A tyrosine sits in a loop of this target, an RES domain-containing protein from Gammaproteobacteria, just after a histidine and a proline. Together they offer a binder a row of rings to lean against, with backbone available for hydrogen bonding.

Target sequence: MICYRIAPKKHNDISSALTGLGGLYAMGRWHFIGKPVVYTASSRSLAMLERLVNDTTDILSTNLSVTTIQIPDDLRIKRLVASELPIAWDDHPYINDTQAIGSHWLNSLESAVLQVPSSLCHDEYNFLINPAHPDCNQIKCIDSKDFFYPNRLAIKL

The starting binder was a 119-residue nanobody: EVQLVESGGGLVQPGGSLRLSCAASGRTFSIYGMGWFRQAPGQEREFVALIKWKDGFTDYSDSAKGRFTISRDNAKNTVYLQMNSLKPEDTGVYFCAAMLPGLENDTYWGQGTQVTVSS

The two are predicted to dock like this:
């Protein structure tokens, strides 16, 4: 399967897109600080929306890239469904309970990939990748291209 | 933007205690959490402790658990790190961090305060 990551270009090329080093210094919806983790989206448009709603307006002028990530079809993926999540799982700012769920998954090494519902588009998914999992060596960043938000977004925002 | 000023570092003997302070100023209304990282010479910066601003939830690295306590004073936009039972391996520059709920580049850093644990 294919998923996508939009991130600052200097940390998001073929060699760096899957390192997950940002998780050492920042937390997210599905992790506490201190472990490498990679956030991806099921589509480029979802990745674009997630950057826009989570980042400052400076993201419109940031040098970004979109990376294409290939996950082998036979790789185990742990899947969370929205009906099994805490009632406020999609709140902003994100809650402790989703961070605990994702951090438990990271620590357990039960799979290289965790599928979660998108907080923006509930029928779409994010795929978290654990760089520390042995199966992560089968996951590939297969493309990296410069990405810029359309100037029409800057005018509207 | 958020400005962070650390204080309270110094030289202390093994087994001693220090209390670090970090005051936040500027656009502080969006802070999701504050915390501490440390960096020994030649090493990468590592997480020590975090406190969330709204509910007071705390998290600690394994090396900090049981010895360090993070606390906050929301009225002063200040976070504290009480460090007890200090060891030589705790030596390093301690950086205050203010975390917004965004992606990895939404963390603001202070200038750091030196903590040295030696006899």
């Amino acid at each position: 399967m294919i998923c996508y990551r939009i991130a600052p270009k200097k940390h998001n090329d073929i060699s760096s897109a899957l390192t997950g080093l940002g998780g050492l210094y920042a937390m997210g919806r599905w992790h506490f600080i201190g472990k490498p983790v990679v956030y991806t989206a099921s589509s480029r448009s979802l990745a674009m929306l997630e950057r826009l709603v989570n980042d400052t307006t400076d993201i419109l002028s940031t040098n970004l890239s979109v990376t294409t990530i290939q996950i082998p079809d036979d790789l185990r993926i742990k899947r969370l469904v929205a009906s099994e999540l805490p009632i406020a799982w999609d709140d902003h700012p994100y809650i402790n309970d989703t961070q605990a769920i994702g951090s438990h998954w990271l620590n357990s090494l039960e799979s290289a990939v965790l599928q979660v519902p998108s907080s923006l588009c509930h029928d779409e998914y994010n795929f978290l990748i654990n760089p520390a999992h042995p199966d992560c060596n089968q996951i590939k960043c297969i493309d990296s291209k410069d990405f810029f938000y359309p100037n029409r977004l800057a005018i509207k925002l | 933007e958020v400005q962070l000023v650390e204080s309270g570092g110094g030289l202390v003997q093994p087994g001693g205690s220090l209390r670090l302070s970090c005051a936040a100023s500027g656009r502080t209304f969006s802070i999701y959490g504050m915390g501490w990282f440390r960096q020994a010479p030649g090493q990468e910066r590592e997480f020590v402790a975090l406190i969330k601003w709204k509910d007071g939830f705390t998290d600690y690295s394994d090396s900090a658990k049981g010895r360090f306590t993070i606390s906050r004073d929301n009225a002063k936009n200040t976070v504290y790190l009480q460090m007890n039972s200090l060891k030589p391996e705790d030596t390093g520059v301690y950086f205050c961090a203010a975390m917004l709920p965004g992606l990895e580049n939404d963390t603001y850093w202070g200038q750091g305060t030196q903590v040295t644990v030696s006899s």

Residues are numbered sequentially along each chain, not by an antibody scheme. Every structure and binding change here was computed by a model, and none was measured.

In the starting model, the binder's Tyr32 (CDR1) and Pro101 (CDR3) rested against that tyrosine, target Tyr94. CDR2 reached target Asn96 and Gln99, while framework aromatics covered target Tyr25 and Ile33. Each candidate made one or two swaps in the parent sequence, the best binder so far, and was discarded unless it improved on it.

## Candidate 1: Tyr32 and Phe57

Compared with the parent sequence, the binder carrying Tyr32→Gln and Phe57→Gly showed a predicted loss of affinity. Glutamine found a hydrogen bond to target His92 but gave up the tyrosine's contact with target Met27 and its bond to the Tyr94 backbone. Glycine left target Phe32 and Asn96 without the ring that had covered them. Either missing aromatic could explain the loss.

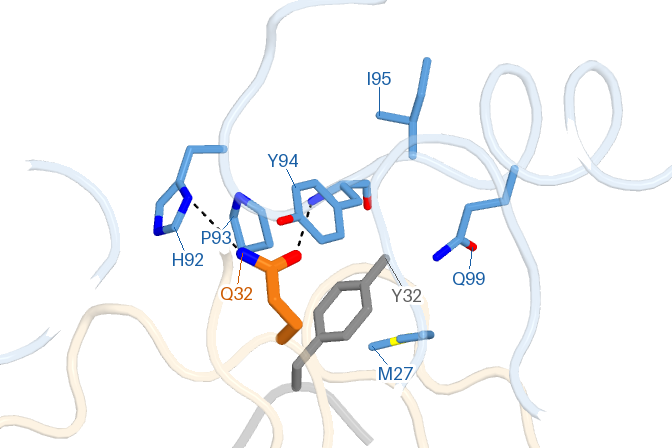
Tyr32→Gln, with the old side chain gray, the new one orange, and target residues including Met27, His92 and Tyr94 blue. Throughout, dashed lines are the polar contacts of just the one model drawn; some don't hold up in repeat predictions, and the text doesn't count them.

## Candidate 2: Trp53

Next to the parent sequence, the Trp53→Leu variant was predicted to bind better. Neither side chain at this CDR2 position held a lasting contact with the target, so the contacts do not explain the gain. Leu53 was carried forward.

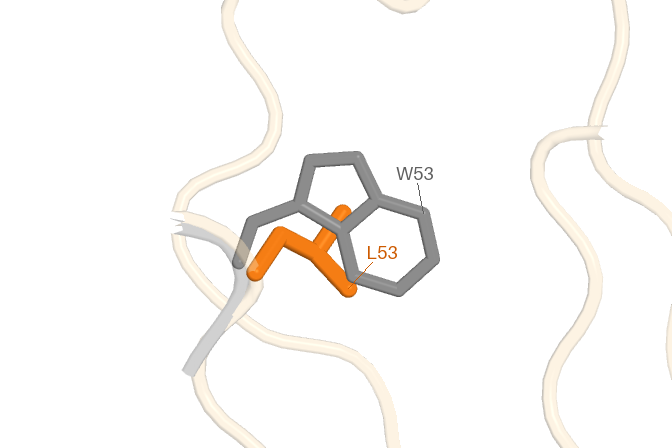
Trp53→Leu, with no target residue near enough to draw.

## Candidate 3: Phe57 and Gly102

Making Phe57→Leu and Gly102→Leu was expected to compromise binding severely. Leu57 lost target Phe32 and only grazed Asn96, and the binder's Asp55 lost its hydrogen bond to that asparagine. Leu102 added packing against target Asn54 and Asp55, but binder Pro101 came away from target Tyr94. The new contacts apparently could not replace the old.

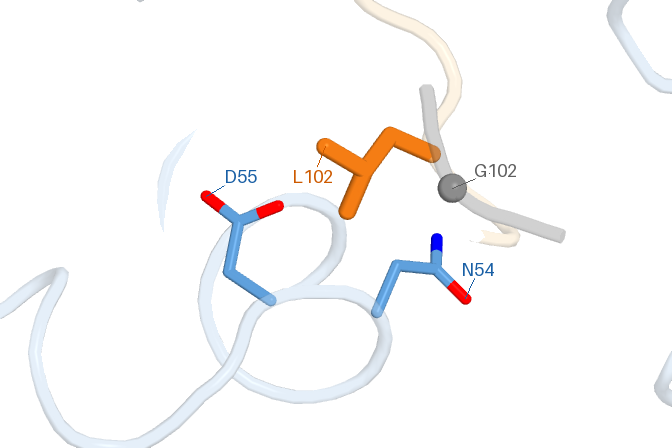
Gly102→Leu beside target Asn54 and Asp55.

## Candidate 4: Phe57 and Leu103

In the model, the variant with Phe57→His and Leu103→Val engaged the target far less strongly than the parent sequence did. Histidine kept contact with target Asn96 but not Phe32. In CDR3, Leu103 had lain against target Glu50, Arg51 and Asn54, whereas the shorter valine hardly reached the surface. Both swaps thinned the packing, and either may have mattered.

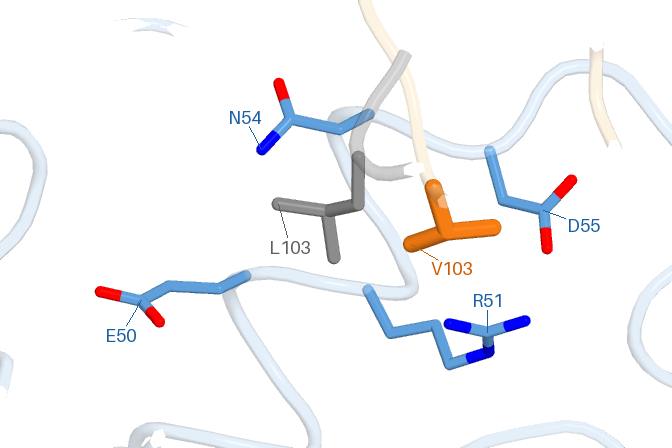
Leu103→Val with target Glu50, Arg51, Asn54 and Asp55.

## Candidate 5: Thr107

The Thr107→Ala variant's affinity was estimated to be lower than that of the parent sequence. This CDR3 threonine had hydrogen-bonded to the backbone of target Tyr25. Alanine has no hydroxyl, which probably explains the loss, although binder Met99 and Pro101 also slipped off target Met27 and Pro93, respectively.

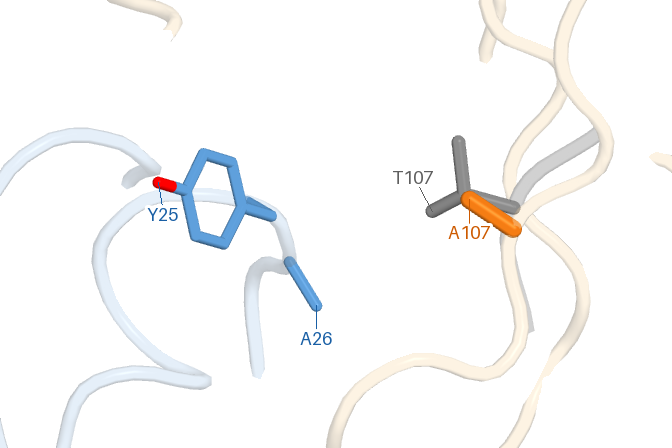
Thr107→Ala near target Tyr25 and Ala26.

## Candidate 6: Asp59 and Gly102

The binder carrying Asp59→Pro and Gly102→Val showed a large predicted loss of affinity. Asp59 in CDR2 had only brushed target Phe32 and Ile33, as Gly102 had target Met27, Asn54 and Tyr94. The variant could not be placed reliably on the target. Proline and valine both restrict the backbone, so a distorted loop is one possible cause.

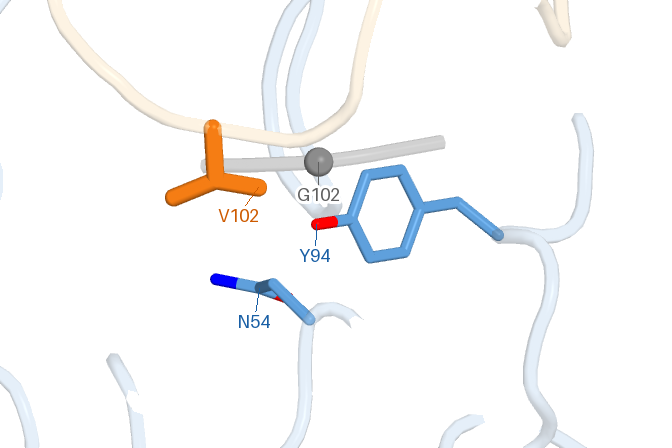
Gly102→Val with target Asn54 and Tyr94.

## Candidate 7: Gly102 and Leu103

With Gly102→Arg and Leu103→Trp, the nanobody was predicted to bind worse than the parent sequence. Arginine reached target Asn54 and Thr56, but tryptophan kept only target Glu50 from the leucine's partners. Binder Glu104 also lost its salt bridge to target Arg51, suggesting that the added bulk shifted CDR3.

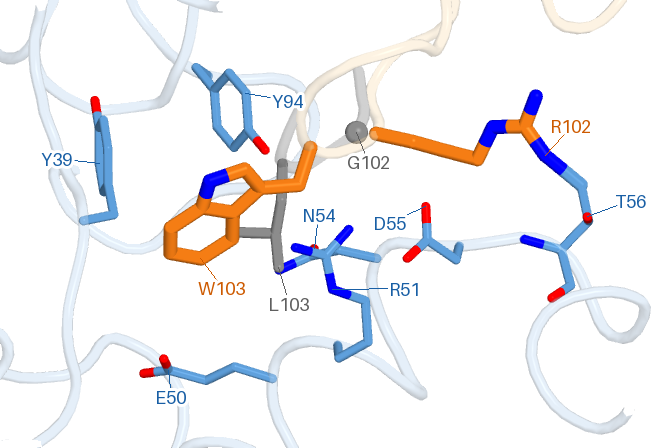
Gly102→Arg and Leu103→Trp among target residues including Glu50, Arg51, Asn54 and Thr56.

## Candidate 8: Lys52

The swap Lys52→Thr was expected to impair binding greatly. This CDR2 lysine had lain along target Asn96 and hydrogen-bonded to both it and Gln99. No dependable bound arrangement emerged with threonine, which is polar but probably too short to reach both amides.

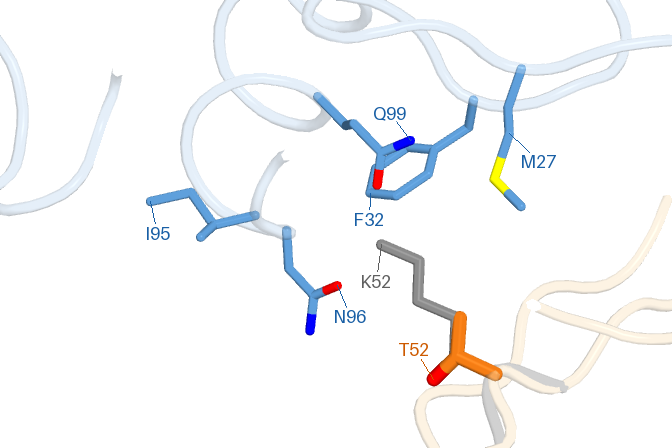
Lys52→Thr laid onto the earlier design's pose, near target Met27, Asn96 and Gln99.

## Candidate 9: Gly33 and Leu103

As modelled, the variant with Gly33→Arg and Leu103→Thr engaged the target much less strongly than the parent sequence did. Its position on the target was uncertain. Gly33 in CDR1 had just skimmed target Met27, and arginine may not have fitted there. Threonine may also have forfeited the leucine's packing on target Glu50, Arg51 and Asn54.

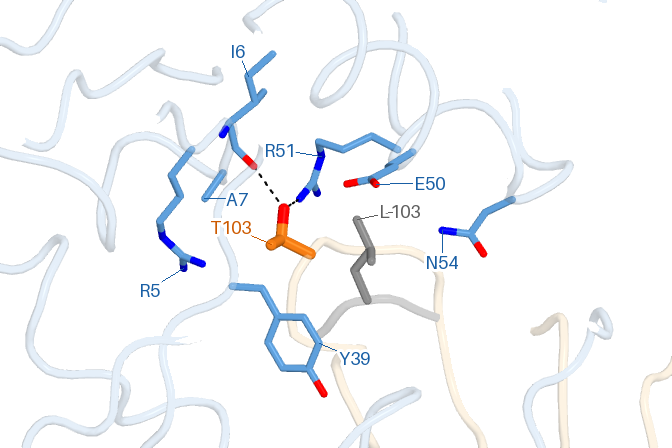
Leu103→Thr with target residues including Tyr39, Glu50 and Arg51.

## Candidate 10: Gly102 and Leu103

Affinity with Gly102→Phe and Leu103→Gly was estimated to be below that of the parent sequence. The bulk moved back one position, and Phe102 took over target Glu50 and Asn54, while Gly103 merely brushed target Ala26. Binder Pro101 lost target Tyr94, so the relocated side chain seems to have been an incomplete substitute.

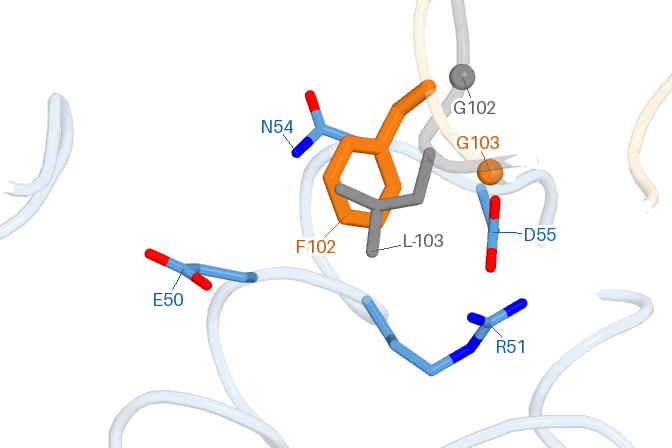
Gly102→Phe and Leu103→Gly beside target Glu50, Arg51, Asn54 and Asp55.

## Candidate 11: Phe57 and Pro101

Against the parent sequence, the binder carrying Phe57→Thr and Pro101→Lys showed a steep drop in computed affinity. Phe57 had covered target Phe32 and Asn96, and Pro101 had nestled against target His92, Pro93 and Tyr94. The variant gave no trustworthy complex, but replacing rings with polar side chains plausibly weakened either patch.

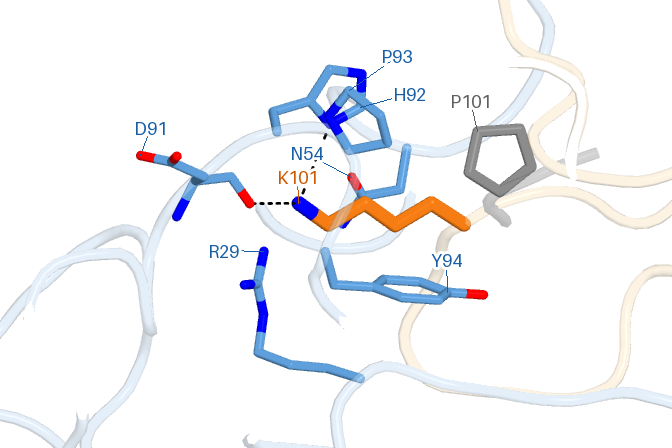
Pro101→Lys near target residues including His92, Pro93 and Tyr94.

## Candidate 12: Asp55

The Asp55→Leu variant was predicted to bind far worse than the parent sequence. The binder's aspartate in CDR2 had accepted a hydrogen bond from target Asn96, which leucine cannot do despite its similar shape. That suggests the polar group mattered, though the model settled on no clear binding mode.

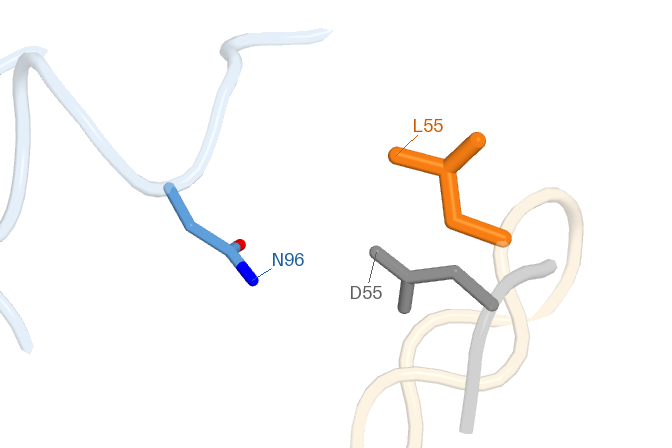
Binder Asp55→Leu beside target Asn96.

## Candidate 13: Lys52

Making Lys52→Ile was expected to damage binding badly. As with threonine, no convincing complex formed. Isoleucine offers hydrocarbon but no amine for target Asn96 and Gln99, so both results pointed to the lysine's reach and hydrogen-bonding tip.

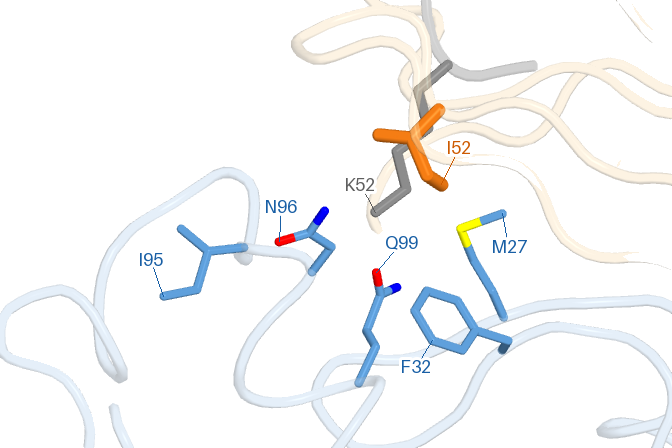
Lys52→Ile with target residues including Asn96 and Gln99.

## Candidate 14: Lys54 and Asn105

In the model, the variant with Lys54→Arg and Asn105→Gly engaged the target more strongly than the parent sequence did. Lys54 in CDR2 had no stable partner, whereas arginine rested on target Pro93. Gly105 lay lightly along target Ala26, Met27 and Gly28, perhaps letting CDR3 settle. Binder Gly102 gained a backbone hydrogen bond to target Tyr94, while binder Tyr32 left that residue and bonded to the target's Met27 backbone. Neither swap was tested alone, and both were kept.

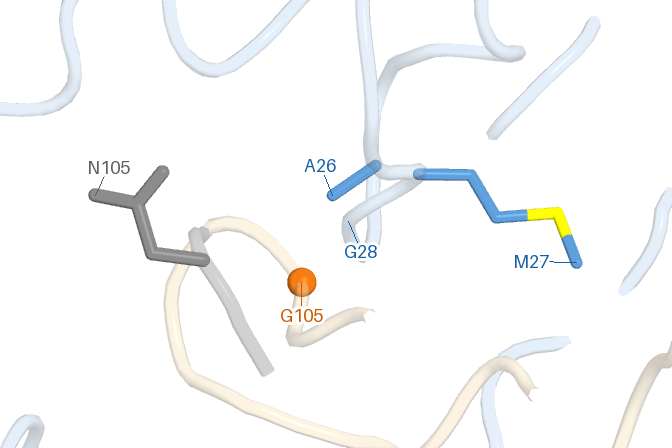
Asn105→Gly, with the old binder laid onto the new pose, beside target Ala26, Met27 and Gly28.

## Candidate 15: Phe29 and Tyr108

Affinity with Phe29→Ser and Tyr108→Ile was estimated to be higher than that of the parent sequence. Position 29 in CDR1 had no persistent contact before or after, and position 108 in CDR3 lost only a glancing one with target Thr57, so the effect was probably indirect. Binder Tyr32 returned to target Tyr94, and binder Leu103 traded packing on target Arg51 for a bond between its backbone and that of target Arg29. Both swaps joined the parent sequence.

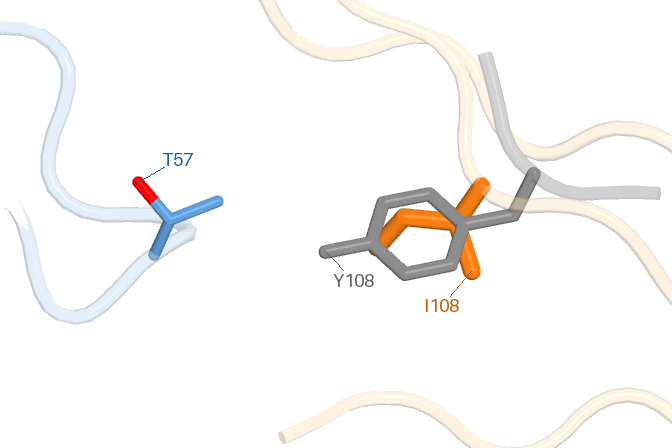
Tyr108→Ile near target Thr57.

## Candidate 16: Tyr32 and Glu104

Compared with the parent sequence, the binder carrying Tyr32→Thr and Glu104→Pro showed a large predicted loss of affinity. Threonine kept target Pro93 but lost Met27 and Tyr94. Proline still touched target Tyr39 but could not replace the glutamate's salt bridges to Arg5 and Arg51, and binder Leu103 lost its hold on target Arg29. Lost ring surface and lost charge are both plausible causes.

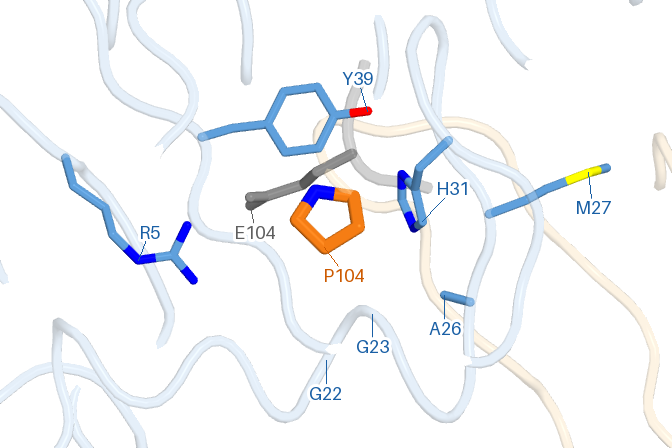
Glu104→Pro among target residues including Arg5, Gly22 and Tyr39.

## Candidate 17: Leu50 and Gly102

With Leu50→Trp and Gly102→Leu, the nanobody was predicted to bind much worse than the parent sequence. Leu50 in CDR2 had spanned target Met27 and Ile33, while tryptophan touched only Met27. Leu102 kept the backbone bond to target Tyr94 and added target Asn54. Binder Lys52, however, lost target Met27 and Gln99, possibly through crowding.

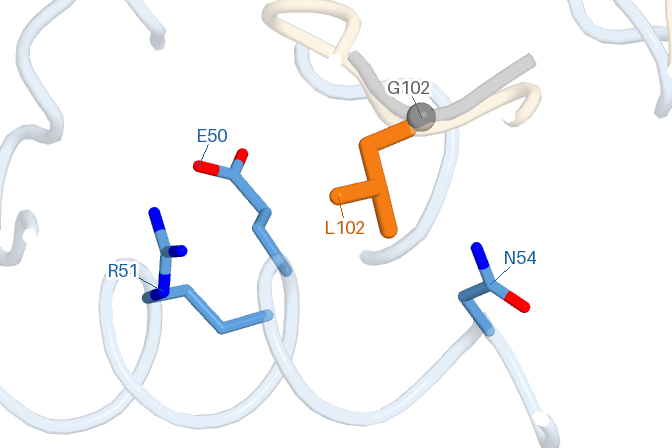
Gly102→Leu with target Glu50, Arg51 and Asn54.

## Candidate 18: Leu100 and Pro101

Making Leu100→Ile and Pro101→Glu was expected to weaken binding. Isoleucine gave up the leucine's packing on target Thr56. Glutamate looked well placed, hydrogen-bonding to target His92 and the Tyr94 backbone, but binder Tyr32 lost its own bond to that backbone. The new bonds may not have repaid the cost of partly burying a charge.

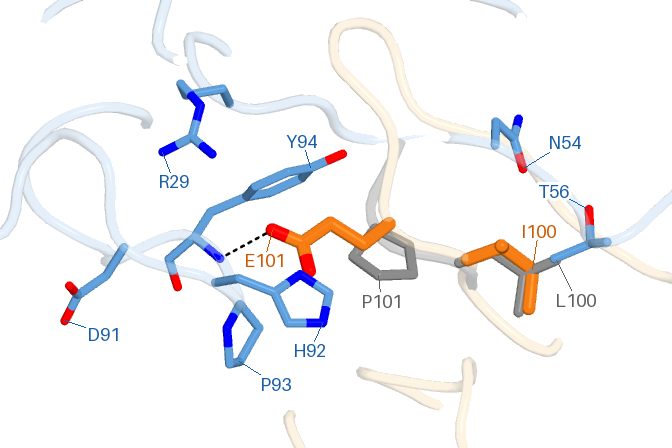
Leu100→Ile and Pro101→Glu near target residues including Thr56, His92 and Tyr94.

## What the predictions favored

The best design was candidate 15, predicted to bind far better than the start. It carried Phe29→Ser, Trp53→Leu, Lys54→Arg, Asn105→Gly and Tyr108→Ile.

Final sequence: EVQLVESGGGLVQPGGSLRLSCAASGRTSSIYGMGWFRQAPGQEREFVALIKLRDGFTDYSDSAKGRFTISRDNAKNTVYLQMNSLKPEDTGVYFCAAMLPGLEGDTIWGQGTQVTVSS

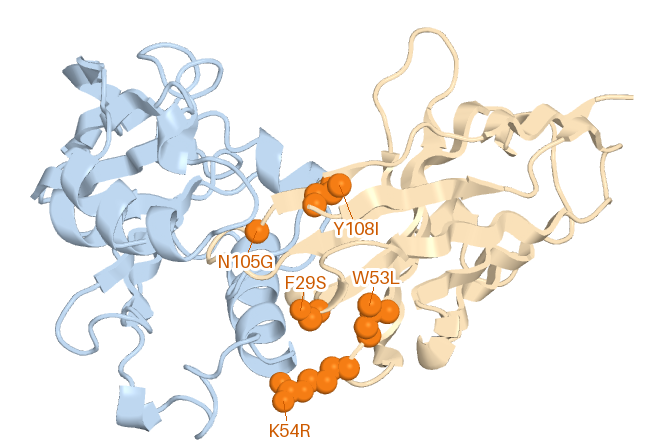
The final complex, with the target pale blue, the binder pale orange, and side chains that differ from the start as orange spheres.

The predicted gains all came from positions that had little or no target contact, leaving the core residues in place. In that core, the predictions favored an aromatic at binder position 32 and proline at 101 against the target's Tyr94 loop. Around target Asn96, they favored a long hydrogen-bond donor at binder position 52, an acceptor at 55 and a phenyl ring at 57. In CDR3, they favored glycine at 102, leucine at 103, an acid at 104 facing target Arg5 and Arg51, and a hydroxyl at 107 for the target's Tyr25 backbone. The binder's Phe37, Phe47, Leu50, Met99 and Trp109 covered the hydrophobic patch of target Tyr25, Met27 and Ile33, though only Leu50 was varied.

The evidence was cleanest for binder Lys52, Asp55 and Thr107, each swapped alone, while the other preferences rested on paired swaps. Overall, the predictions argued against removing those polar groups, shrinking the contacting aromatics, or adding bulk at binder positions 33, 50 and 102.